Student: Which surface of the CinA C-terminal domain-containing protein, from the Terrabacteria group, does this minibinder cover?

Target: MNISIEQKIVDCLKIKKWQISLAESCTGGKIVATLVNAKGTSKVLSQSYVTYSCDAKIKILGVKKDTLDCYSVYSKEVAKEMVEGLQKITKANICISVTGEAESSEPFCKCYYGIIIDNKIYVEEVAFKGTRNEVRRKQTMHILKRVYDLLS

Starting binder: MRRRLVERAFRLFELDGLIRLDLERRDGSPMTTREAYEELEEELADPAVVRWFRRTVEDELRWLRRYGSDEDEERIRELEEFLRELRELEAQ

The predicted pose of the binder on its target:
């Protein structure tokens, strides 16, 4: 019997008595939607945000306009400020941000994500090929796997 | 020359995990090491892919120079060598 990655994460967070929060962009809420498939998610998830536009990233998460002007919205710099802002707002033990491409004229779609876990910050990137929906699914599963690896 | 470039790309992106490039078979299963190497070899034949790698390496160097530590010095040197090779290939 295989236990889903989302169920493994939620079970781990319940044992630790930890809260998780997300700031999604390109994934459109898919990471949260996947997490809530797990039983007991209501005990570990309170608030999350879909900051799909640059304005939302500024107003909700406090991403600096200068950062958006100096770097692409698809960058480690933006992902870092998103996850830092999310932690400030929610004070969750695990905060996750994601920004990136679900479609691109380039050979690969880049996805940048920040993870704050136990006051440690990780800012990483991954690249995928595929249709828009395939890329979003791969981004979602990759980030969940990475979060679980960091919890273990 | 092209073989060395592919070997460096594979090491930096697939083995060392510096920038995770997740390559999968059509059925969604992970590629073997050999399959991933062969896929990278095919991809690096495309000038658009070479340009994409160059930009990716430039961005990563910018990040590491700003936020990196002493532990990143070897990665920076390897990325600088890779960047030189990519630029040479683009100039051909």
């Amino acid at each position: 019997m295989n236990i889903s990655i989302e169920q493994k994460i939620v079970d781990c967070l319940k044992i630790k008595k930890w809260q998780i929060s997300l700031a999604e962009s390109c994934t459109g809420g898919k990471i949260v939607a996947t997490l809530v498939n797990a039983k007991g998610t209501s005990k570990v998830l309170s608030q999350s945000y879909v900051t799909y536009s640059c304005d939302a990233k500024i107003k909700i998460l406090g991403v600096k306009k200068d950062t958006l002007d100096c770097y692409s919205v698809y960058s480690k710099e933006v992902a870092k400020e998103m996850v830092e802002g999310l932690q400030k707002i929610t004070k969750a033990n695990i905060c996750i941000s994601v920004t990136g491409e679900a479609e691109s004229s380039e050979p690969f779609c880049k996805c940048y994500y920040g993870i704050i876990i136990d006051n440690k910050i990780y800012v990483e990137e991954v690249a995928f090929k595929g249709t828009r929906n395939e890329v979003r699914r791969k981004q979602t599963m990759h980030i969940l796997k990475r979060v679980y690896d960091l919890l273990s | 020359m092209r073989r060395r470039l592919v070997e460096r790309a594979f090491r930096l992106f697939e083995l060392d995990g510096l920038i995770r490039l997740d390559l999968e078979r059509r059925d969604g299963s992970p590629m073997t090491t050999r399959e991933a190497y062969e896929e990278l070899e095919e991809e690096l034949a495309d000038p658009a892919v070479v340009r994409w790698f160059r930009r990716t390496v430039e961005d990563e160097l910018r990040w590491l120079r700003r936020y990196g530590s002493d532990e990143d010095e070897e990665r920076i040197r390897e990325l600088e060598e890779f960047l030189r090779e990519l630029r040479e290939l683009e100039a051909q």

Tutor: Binder strand 1 pairs with the target strand around E125 and A127, while binder helix 3 reaches from the target's F108 loop to the helix bearing K76, E77 and K80. All structures and binding effects here are computed, not measured.

Student: Take R20→F/L21→W/E24→W/R62→W. Binder R20 makes backbone bonds with target E125 and A127, L21 touches target F108, and E24 and R62 form salt bridges with target K138 and E77.

Tutor: The modelled interaction gets much weaker. W24 finds target F128 and K145, but both bridges and the E125 backbone bond disappear. Aromatic contact probably cannot repay those losses.

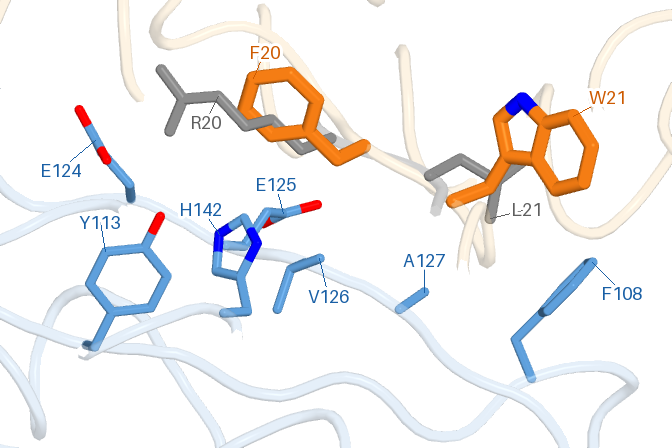
R20→F/L21→W near target F108, E125 and A127, with old side chains gray, new ones orange and target residues blue. These views use one predicted model apiece and draw its polar contacts as dashes; the text follows the consensus of the predictions, so the two can differ.

Student: What about D22→E/A48→K/E60→I/R62→K? D22 bonds to target A127's backbone, A48 grazes target P107, and E60 and R62 pair with target K76 and E77.

Tutor: This candidate is expected to hurt. E22 adds a hydrogen bond to target H142, but I60 and K62 keep neither salt bridge, which may matter more.

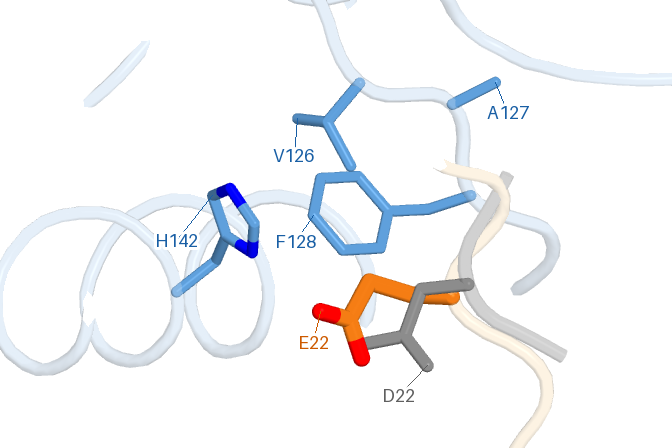
D22→E beside target V126, A127, F128 and H142.

Student: And L21→R/E60→F/R62→L/Y67→I? The old residues meet target F108, K76, E77 and K80, respectively.

Tutor: It is predicted to be harmful. F60 rests against target K76 without a charge to pair, L62 and I67 lose contact, and binder D22 loses its backbone bond. New salt bridges elsewhere apparently fail to compensate.

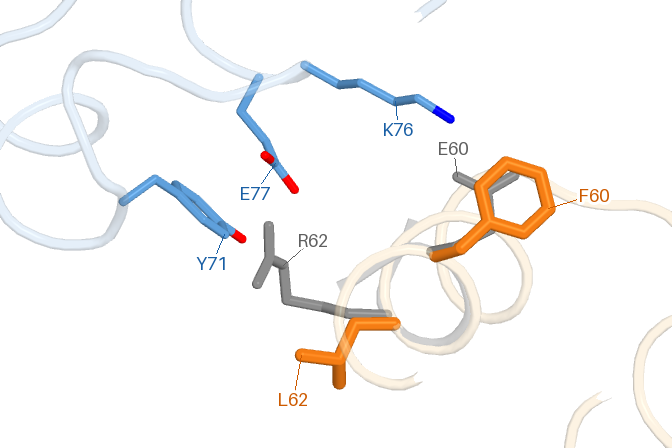
E60→F/R62→L with target Y71, K76 and E77.

Student: R66→Q alters a hydrogen-bond partner of target Y71. What happens?

Tutor: The substitution is predicted to be harmless, with no clear gain. Q66 only brushes target Y71 and E77, so that bond seems dispensable. The starting design remains the running best.

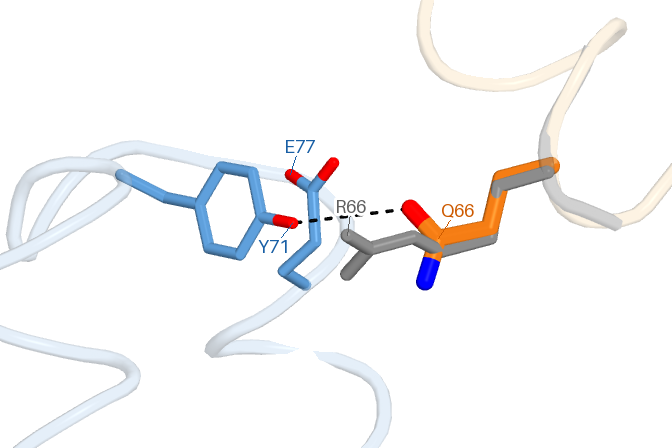
R66→Q near target Y71 and E77.

Student: How about W63→I? The tryptophan lies against target K76, E77, K80 and V123.

Tutor: That is expected to hurt badly, and the binder cannot be placed reliably. A small, branched side chain probably cannot cover the valine and the hydrocarbon stems of those charged residues as a flat ring does.

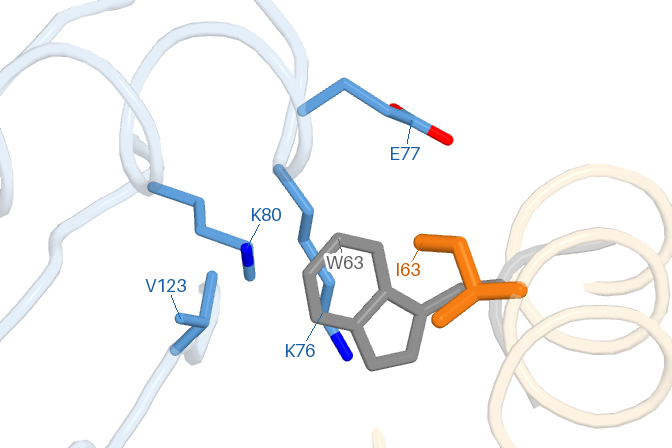
W63→I laid onto the earlier pose, with target K76, E77, K80 and V123.

Student: Consider L18→S/D22→V/W63→F/Y67→F. L18 has no lasting contact, D22 meets target A127 and F128, W63 covers that same patch, and Y67 touches target K80.

Tutor: The modelled interaction gets stronger, making this the running best. V22, F63 and F67 preserve their contacts, S18 gains a backbone bond to target E125, and binder W52 bonds to target F108's backbone. Extended strand pairing may contribute, though no single substitution can be credited.

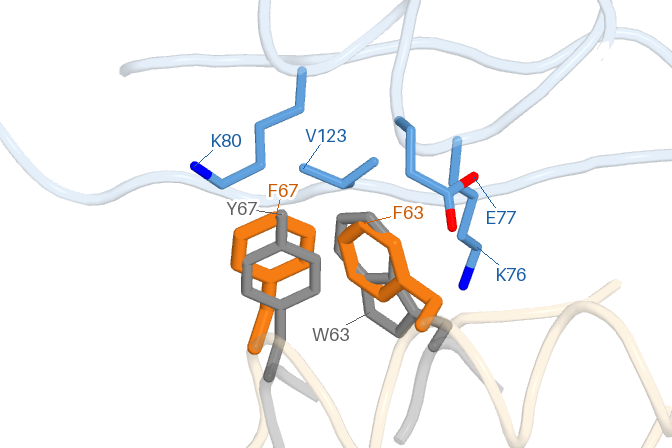
W63→F/Y67→F against target K76, E77, K80 and V123.

Student: From there, what does I19→V/E43→F/R62→E/F67→R do? I19 touches target E125, E43 and R62 pair with target K129 and E77, and F67 touches target K80.

Tutor: It is predicted to be very harmful. V19 keeps its contact and F43 touches target F108, but both bridges vanish. E62 and R67 lose contact, plausibly repelled by like charges on target E77 and K80.

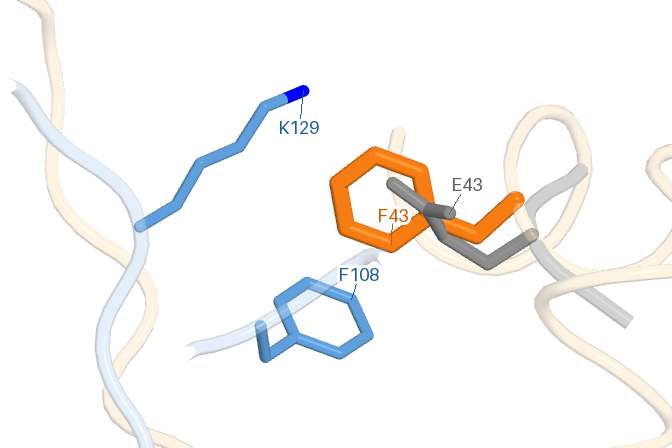
E43→F beside target F108 and K129.

Student: And E24→K, at the salt bridge with target K138?

Tutor: The modelled interaction weakens sharply. K24 finds no steady partner, and the hydrogen bonds from binder S18 and W52 go too. Turning attraction into repulsion likely unsettles the paired strand.

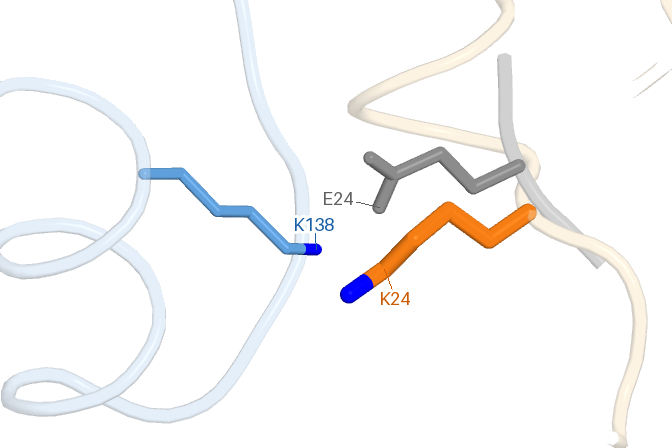
E24→K near target K138.

Student: L21 nestles against target F108 and A127. How does L21→F fare?

Tutor: It is expected to hurt greatly. F21 touches the same residues, but binder W52 loses its bond to target F108. The ring may crowd this spot, though the contacts hardly explain so large an effect.

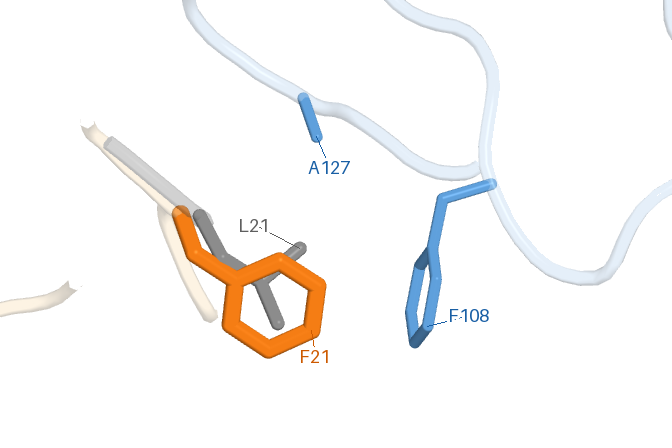
L21→F with target F108 and A127.

Student: What of I19→Y, where isoleucine leans on target E125?

Tutor: The prediction is that it hurts. Y19 scarcely reaches that glutamate, and binder S18 loses its backbone bond, suggesting the ring fits poorly here.

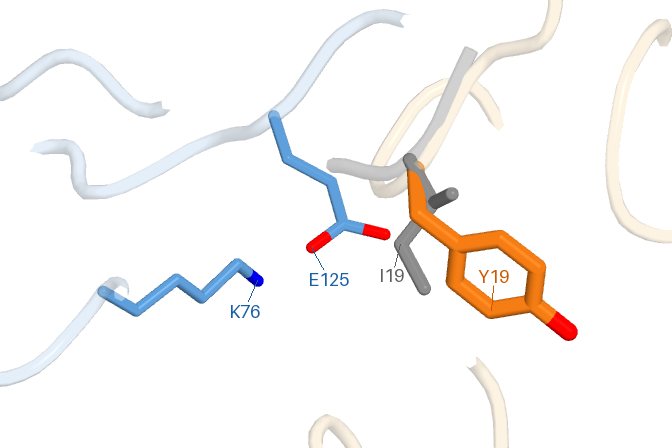
I19→Y near target K76 and E125.

Student: Take E24→K/E60→Q/R62→I/F67→L. The first three positions form salt bridges with target K138, K76 and E77, and F67 contacts target K80.

Tutor: This is predicted to be severely harmful, leaving no trustworthy arrangement of the complex. Removing three charge pairs is a likely cause, and E24→K was already expected to hurt alone.

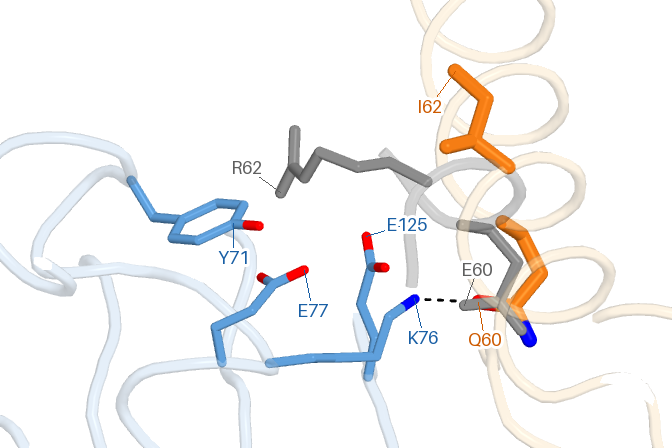
E60→Q/R62→I with target Y71, K76, E77 and E125.

Student: And I19→A, shortening the side chain against target E125?

Tutor: The modelled interaction gets weaker. A19 loses contact, and binder S18 and R20 lose their backbone bonds to target E125. Binder F13 and L15 now touch the target strand, suggesting a shifted pose.

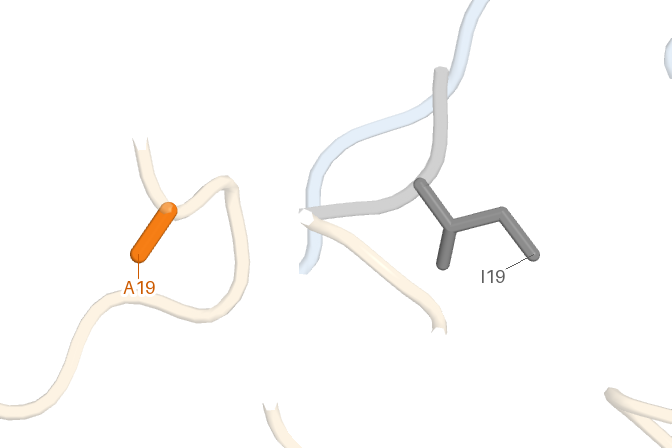
I19→A with the old binder laid onto the new pose, and no target residue close enough to draw.

Student: How about S18→L/I19→G/D59→E/F63→H? S18 and I19 meet target E125, D59 skims target K110, and F63 covers the patch around target V123.

Tutor: A large loss of binding is expected, with no dependable pose. Glycine may loosen the strand, and histidine may be too polar for the patch, but their effects cannot be separated.

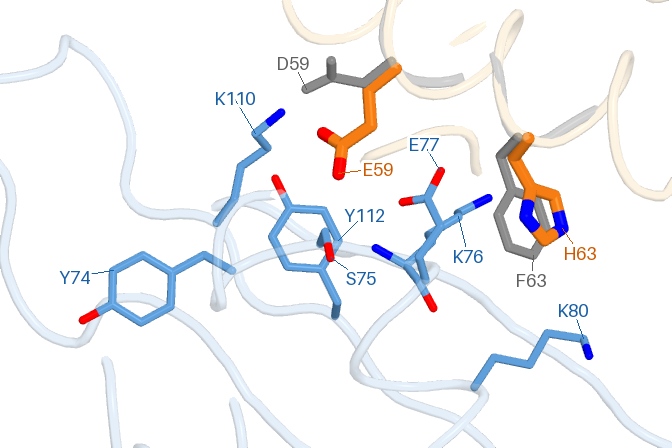
F63→H/D59→E laid onto the earlier pose, near target K76, E77, K80 and K110.

Student: What does I19→Q do to the contact with target E125?

Tutor: It is predicted to be helpful and becomes the running best. Q19 keeps the contact and adds a hydrogen bond, while binder S18 gains a backbone bond to target K76, although W52's bond to target F108 goes. Glutamine's slender stem and amide tip seem to suit the glutamate better than the other side chains tried.

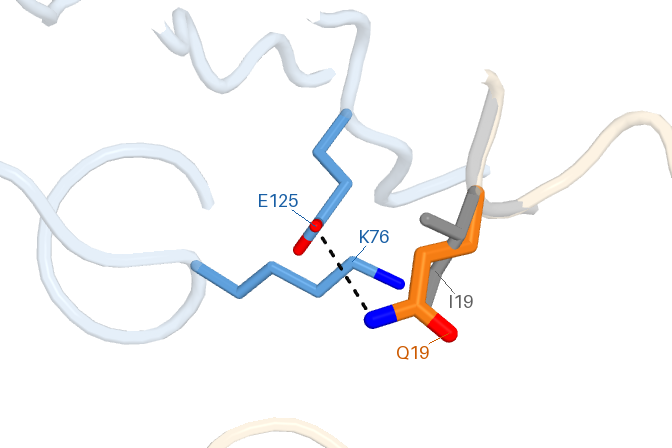
I19→Q beside target K76 and E125.

Student: Building on that, what about R20→H/L21→N/V22→L/E24→R? The first three lie along target E125 to F128, and E24 pairs with target K138.

Tutor: The modelled interaction gets far weaker. The strand keeps only glancing contacts and loses its backbone bonds. R24 has no partner, consistent with repulsion by target K138.

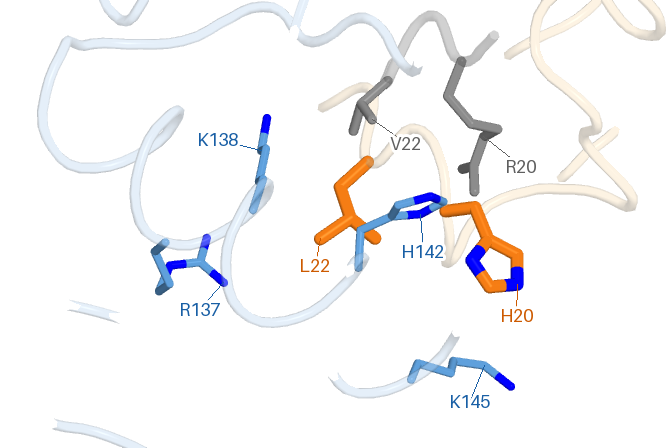
R20→H/V22→L with the old binder laid onto the new pose, near target R137, K138, H142 and K145.

Student: And S18→K/V22→I/V49→M/F63→D? S18 bonds to target K76 and E125, V22 to target A127, V49 touches target P107 and F108, and F63 covers its patch.

Tutor: These are expected to hurt substantially, and the binder's placement becomes uncertain. Aspartate removes the ring and brings negative charge near target E77, a plausible but unisolated cause.

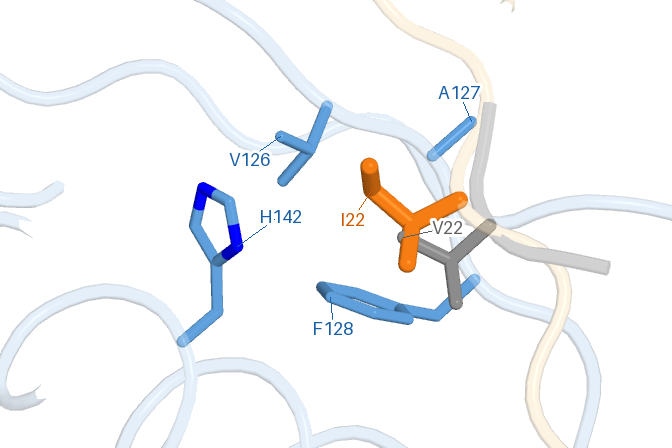
V22→I with target V126, A127, F128 and H142.

Student: Which design comes out best overall?

Tutor: The one carrying L18→S/I19→Q/D22→V/W63→F/Y67→F. Its modelled interaction is much stronger than the starting design's, with a confidently predicted interface.

Final binder: MRRRLVERAFRLFELDGSQRLVLERRDGSPMTTREAYEELEEELADPAVVRWFRRTVEDELRFLRRFGSDEDEERIRELEEFLRELRELEAQ

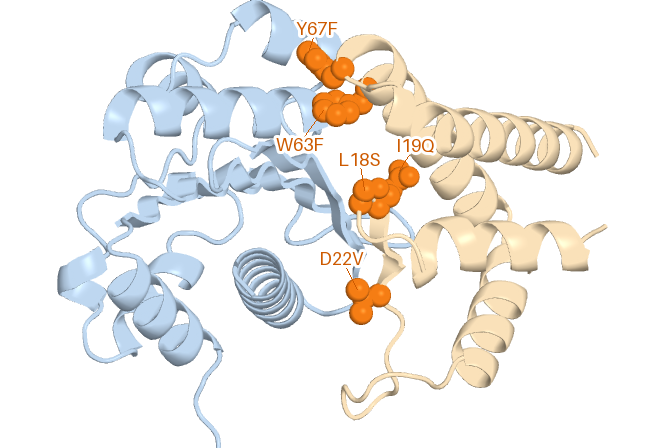
The final complex, with the target pale blue, the binder pale orange and side chains that differ from the start as orange spheres.

Student: So what does this target want from a binder?

Tutor: The predictions favor backbone pairing from binder positions 18 to 22 along target E125 to A127, with glutamine at 19 and leucine at 21. They favor an aromatic ring at 63, tryptophan or phenylalanine, and glutamate at 24 facing target K138. Binder E43, E60 and R62 also look worth keeping for their salt bridges, though they changed only in groups. W52 sits against the target's F108 loop but was never varied, while 66 tolerates glutamine. The predictions argue against positive charge at 24, phenylalanine at 21, alanine or tyrosine at 19, and isoleucine at 63.